Q: The target is a RiboL-PSP-HEPN domain-containing protein from Pseudomonadota: MLAAMNTPLSPQERMDAAFNNYFALSDILQKDLLALLDGESDSQHWRRNYIRVSASLIEGYVHCLREMCAVSFECIAPEIGQKETEVLRSERNFDANERIKLTLRVAYKLFELQPAPNFGGSEWHRAQRVLKKRHLLMHPKSSTDLQISDDLWDELYGDVTWLIEQLFNFMSALEKKHGY

The starting minibinder is: MLEEFLAALREKLRRAYGGRFERLLEEARRSRDPLEISRLRRRFREEFGDVPFTPEEYVGLPYVFE

The two are predicted to dock like this:
Amino acid sequence: MLAAMNTPLSPQERMDAAFNNYFALSDILQKDLLALLDGESDSQHWRRNYIRVSASLIEGYVHCLREMCAVSFECIAPEIGQKETEVLRSERNFDANERIKLTLRVAYKLFELQPAPNFGGSEWHRAQRVLKKRHLLMHPKSSTDLQISDDLWDELYGDVTWLIEQLFNFMSALEKKHGY
Amino acid sequence: MLEEFLAALREKLRRAYGGRFERLLEEARRSRDPLEISRLRRRFREEFGDVPFTPEEYVGLPYVFE
Repeated sequence: MLAAMNTPLSPQERMDAAFNNYFALSDILQKDLLALLDGESDSQHWRRNYIRVSASLIEGYVHCLREMCAVSFECIAPEIGQKETEVLRSERNFDANERIKLTLRVAYKLFELQPAPNFGGSEWHRAQRVLKKRHLLMHPKSSTDLQISDDLWDELYGDVTWLIEQLFNFMSALEKKHGY
Repeated sequence: MLEEFLAALREKLRRAYGGRFERLLEEARRSRDPLEISRLRRRFREEFGDVPFTPEEYVGLPYVFE
């Protein structure tokens, strides 16, 4: 739909737009990840691309989720934490891992879903390496920053798996409870 | 390579969920309406969340109905 230039969208229209953007953006990023199926996991080039692409996919999911949450928060104004409010209103610069954690936590609260991921557990602590490694791949200072050993690869692949799983678990719960 | 991957993913789902998955797949294949296919893809996530998947399998799930 073409938006009227000076007419603000209703809350329902904004939620519909957020869901439509979620599915449109995720389709592209998901296909980018699936395009890597032809490569070899023992290749350094492939491993670096996999981390770049999977991190972009995760951040894309989280961004769209944040937008859905922002619309819901404006309508409901529930009791949430100060940092959760700040992430929804873009009131400060959070690092990428803090954005993932805060956005998922507030999403579970706003849409009245459970169980939220255990962000105090070892899986979350390890999973933070994905975005940290992607940062090094984008801003390398030495050739070592670009290497992903066999052991590190196995760990990062598990970390990506856990993160993707948490995001899919949220969307599955959302659909089950609210029919989106 | 993608079609081989999706075929393997369909077989994994058949083993895990049997006839329930087959019925959903046949419903999707009979539909000529893209909106019905999209609705079937969304309902799919609710029914198949228990099986461990790789990241590629997770992102591939919406496409098993194509």

A: All structures and binding effects discussed here are computed, not measured.

Q: What does L2->F/R42->K/R45->E/Y58->F do to the binder?

A: It underperforms in silico, so the start remains the current lead. Phenylalanine lacks the hydroxyl with which binder Y58 hydrogen-bonds to target E165. That may contribute, but the variant has no reliable modelled position to inspect.

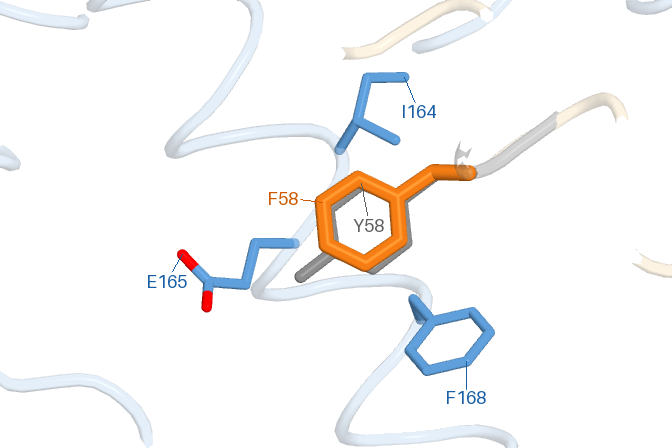
Y58->F beside target I164, E165 and F168, with the old side chain gray, the new one orange and target residues blue. Here and below, any dashes link polar atoms that lie close in one sampled model; a bond that most other predictions lack is treated as absent in the text.

Q: How about R41->Y/R42->F/F48->M?

A: The predicted effect is positive, making this the current lead. Binder R42 rests against target F23 alone, whereas F42 also reaches Y22, F168, M171, S172 and E175. Binder position 41, previously uninvolved, now meets target F168, while 48 stays outside the interface. Aromatic rings plausibly suit this largely hydrophobic patch, though no change is isolated.

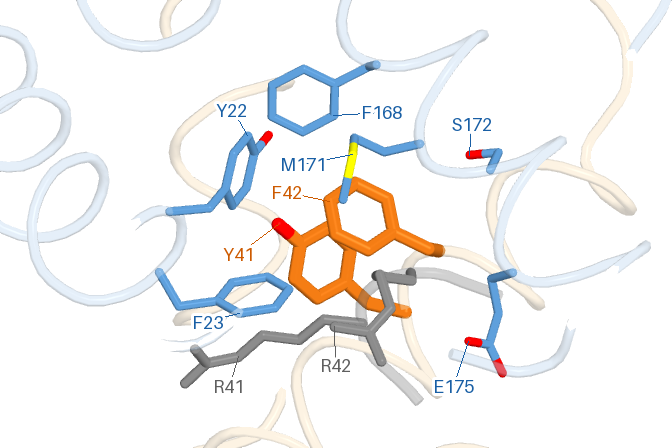
R42->F/R41->Y near target Y22, F23, F168 and M171, with the old binder superimposed on the new pose.

Q: And R15->E/L35->I/L61->F/P62->F?

A: This variant outperforms the current lead in silico and replaces it. Binder P62 only grazes target Q30, but F62 lies against both Q30 and F168, perhaps extending the aromatic cluster. Binder I35 keeps leucine's contact with target N20 but loses F23. Neither binder position 15 nor 61 engages the target consistently.

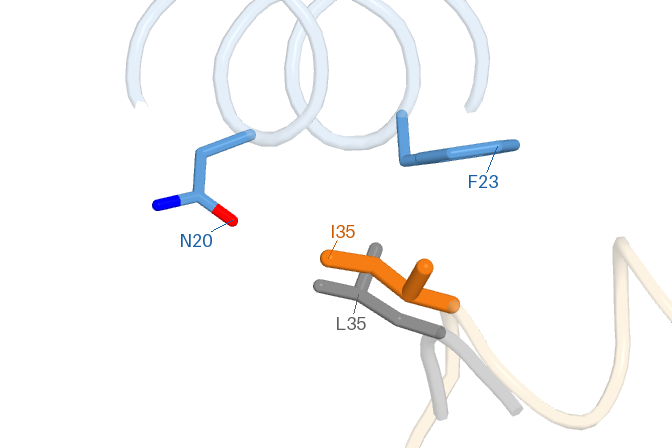
L35->I beside target N20 and F23.

Q: What happens with M1->N/S38->T/E46->A?

A: It is predicted to strengthen binding greatly, and all three changes carry forward. Binder A46 gives up glutamate's salt bridge to target K176 but sits against both K176 and S172, so a small side chain may fit more closely. Binder N1 loosens contact with target D38, T38 brushes target F19 and F23, and binder I35 gains target F19. These modest shifts don't fully explain so large a gain.

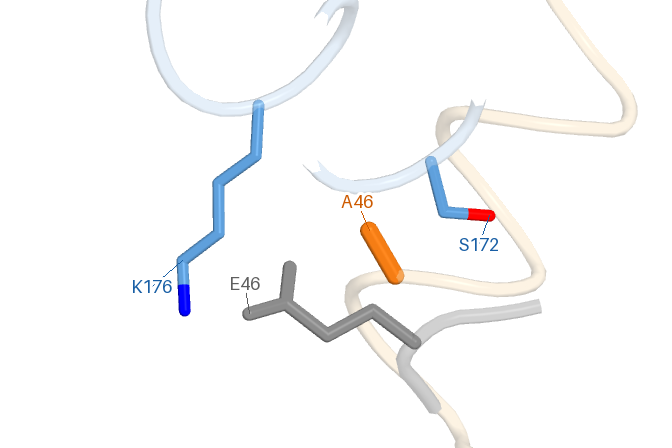
E46->A beside target S172 and K176.

Q: How does R43->K/E56->S/G60->I fare?

A: It is far less likely to bind, by the model, and no dependable complex emerges. Binder E56 hydrogen-bonds to target Y50 and Y157, which serine may be too short to reach. Isoleucine could also crowd target L34, which binder G60 just skims.

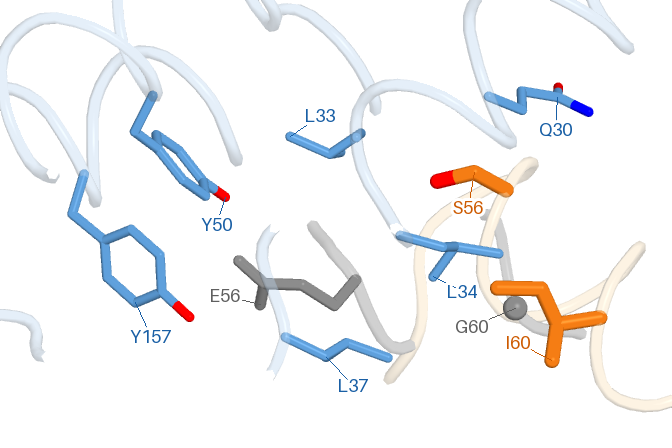
E56->S/G60->I overlaid on the earlier pose, near target L34, Y50 and Y157.

Q: What about N1->Y/R45->Y/T54->S/E56->D?

A: The predicted effect is negative. The shorter binder D56 keeps the hydrogen bond to target Y50 but loses Y157. Binder Y45 retains arginine's bond to target N169, but not those to S172 and the F168 backbone. Binder A46 also loses its contacts, while Y1 meets target D38 and S54 stays against target Y157. A thinner hydrogen-bond network is a plausible cause.

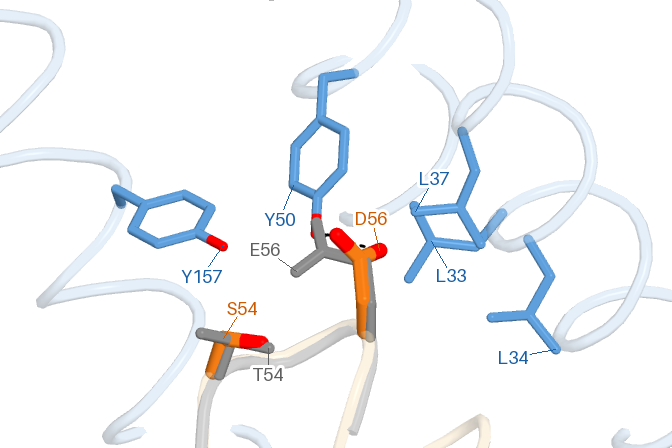
E56->D/T54->S near target L37, Y50 and Y157.

Q: And F42->G/T54->L/Y58->H/F62->S?

A: This is predicted to be severely damaging, and the binder's placement becomes uncertain. Binder F42, Y58 and F62 all touch target F168 in the current lead. Removing two rings and shrinking the third probably dismantles that packing.

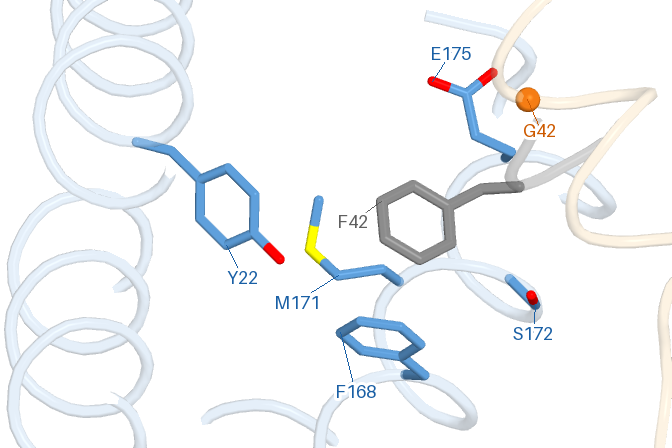
F42->G overlaid on the earlier pose, near target Y22, F168 and M171.

Q: What comes of L2->Y/P34->V/F42->G/E56->L?

A: It underperforms heavily in silico, without a trustworthy binding geometry. Glycine again removes the binder's F42 ring, and leucine cannot reproduce E56's hydrogen bonds to target Y50 and Y157. Either loss could matter, as could altered packing against target L34 and F23.

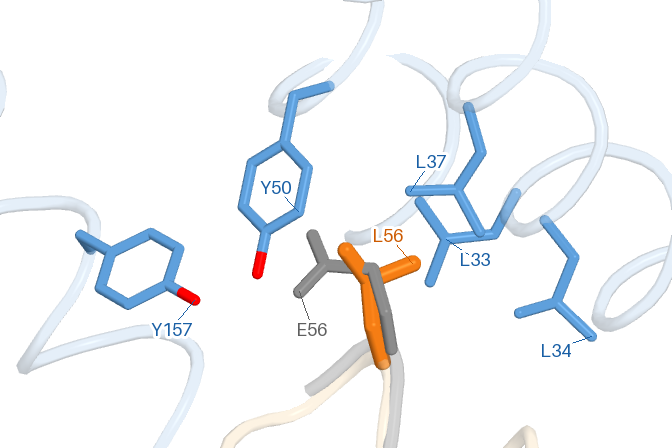
E56->L near target L37, Y50 and Y157.

Q: How about R45->E/T54->S/V59->R?

A: Binding is predicted to weaken sharply, with no clear docking arrangement. Binder R45 donates hydrogen bonds to target N169, S172 and the F168 backbone, a role glutamate cannot fill. Replacing binder V59 also puts a long, charged side chain where a compact one meets target Q30 and L34. Both are possible causes.

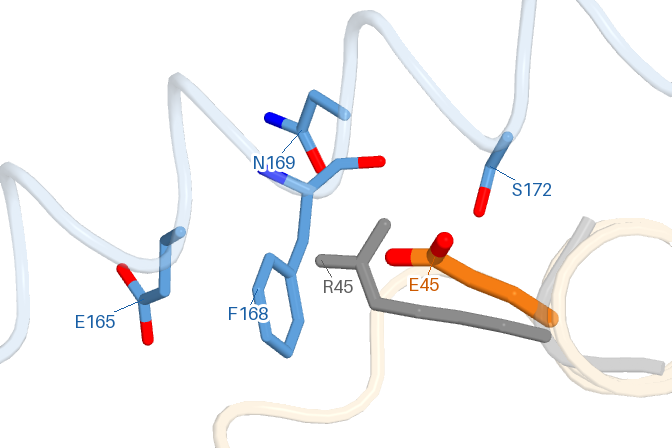
R45->E overlaid on the earlier pose, near target E165, F168, N169 and S172.

Q: What does L2->Y/F53->Y/Y63->F do?

A: Its predicted effect is strongly negative. Binder Y63 hydrogen-bonds to target D27 and Q30, so losing its hydroxyl may be costly. Tyrosine may also fit poorly where binder L2 meets target L34. The modelled complex is too uncertain to distinguish these explanations.

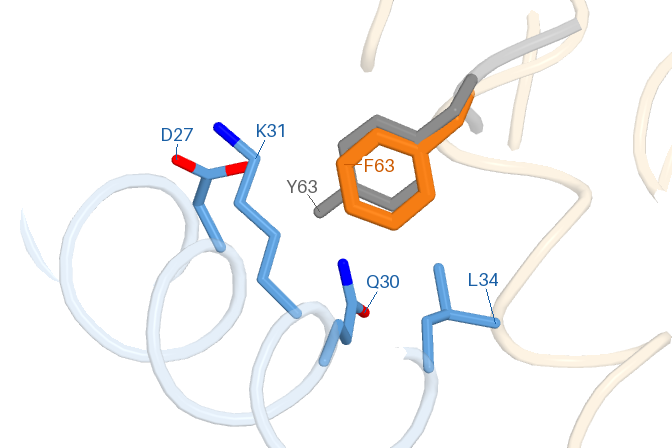
Y63->F overlaid on the earlier pose, near target D27, Q30, K31 and L34.

Q: And F42->M/R45->E/E56->D/F62->V?

A: By the model, this variant is much less likely to bind and cannot be placed reliably. Methionine and valine remain hydrophobic but lack the flat rings that meet target F168. The charge reversal at binder 45 and shortening at 56 probably disrupt hydrogen bonds as well.

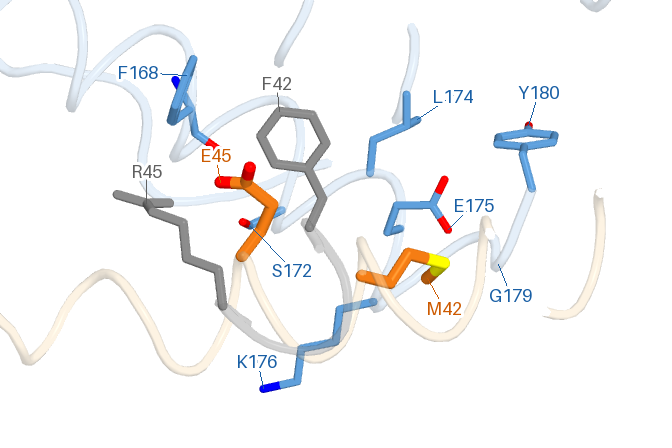
F42->M/R45->E overlaid on the earlier pose, near target F168, S172 and E175.

Q: What happens with F42->H/R43->K/E56->M?

A: It underperforms by a wide margin in silico. Binder H42 keeps most of phenylalanine's neighbours but loses target Y22, while binder K43 settles against target E175. Binder M56 spreads across target L33, L34, L36, L37, W46 and Y50, yet forfeits the hydrogen bonds to Y50 and Y157. The added hydrophobic contact apparently cannot offset these losses.

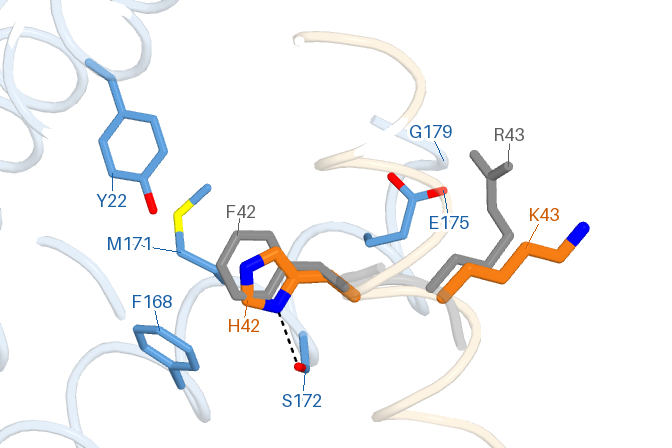
F42->H/R43->K near target Y22, F168, S172 and E175.

Q: How does F42->I/E56->V/Y63->N compare?

A: It is predicted to be highly damaging and yields no convincing complex. The binder loses rings that lie against target F168 and L34, along with the carboxylate linking target Y50 and Y157. Packing and hydrogen bonding likely suffer together.

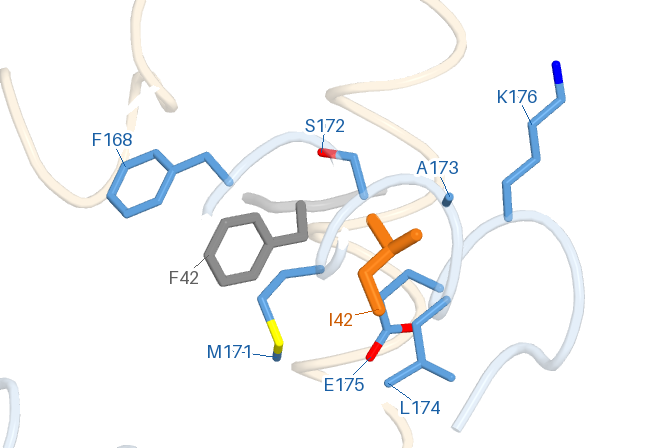
F42->I overlaid on the earlier pose, near target F168, M171 and S172.

Q: What about I35->K/E56->D/Y58->K?

A: The predicted effect is again strongly negative, with the binding mode unresolved. Lysines bring charge to where binder I35 meets target F19 and F23, and where binder Y58 meets target I164 and F168. Burying those charges would probably be costly, and binder D56 may again fall short of target Y157.

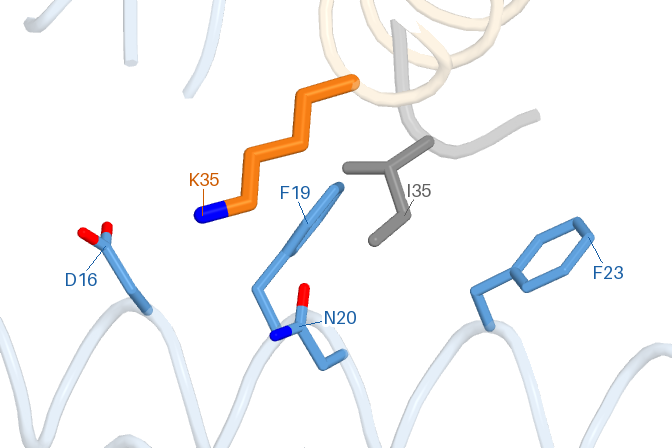
I35->K overlaid on the earlier pose, near target F19, N20 and F23.

Q: And L2->F/R45->M/P55->G/F62->Q?

A: This is predicted to weaken binding greatly, leaving no well-defined arrangement. Binder P55 nestles against target Y157, V160 and T161, and glycine removes that surface while adding flexibility. Losing the binder's R45 hydrogen bonds and F62 ring may compound the effect.

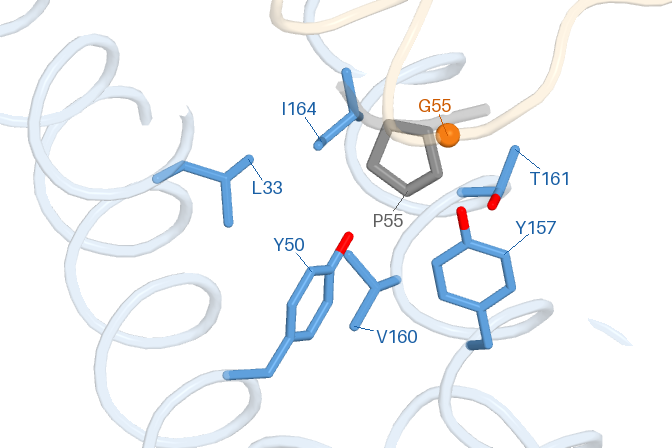
P55->G overlaid on the earlier pose, near target Y157, V160 and T161.

Q: Which design is best overall?

A: The current lead, carrying M1->N/R15->E/L35->I/S38->T/R41->Y/R42->F/E46->A/F48->M/L61->F/P62->F, far outperforms the start in silico: NLEEFLAALREKLREAYGGRFERLLEEARRSRDPIEITRLYFRFRAEMGDVPFTPEEYVGFFYVFE

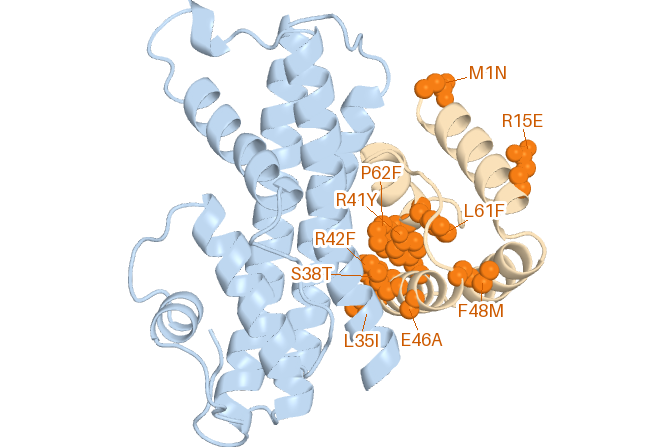
The final complex, with the target pale blue, the binder pale orange and side chains that differ from the start as orange spheres.

Q: What does this target want from a binder?

A: Since the changes come in groups, individual preferences are inferred. The predictions favor aromatic binder residues at 41, 42, 58 and 62 around target F168. They also favor nonpolar packing from binder I35 by target F19 and F23, binder P55 by target Y157, and binder L2 and V59 by target L34. A small residue appears to suit binder position 46.

The favored polar side chains have both reach and the ability to hydrogen-bond: binder R45 to target N169 and S172, binder E56 to target Y50 and Y157, binder Y58 to target E165, and binder Y63 to target D27 and Q30. The predictions argue against removing those rings or hydroxyls, reversing the charge at binder 45, making 56 shorter or nonpolar, and placing charges at 35, 58 or 59.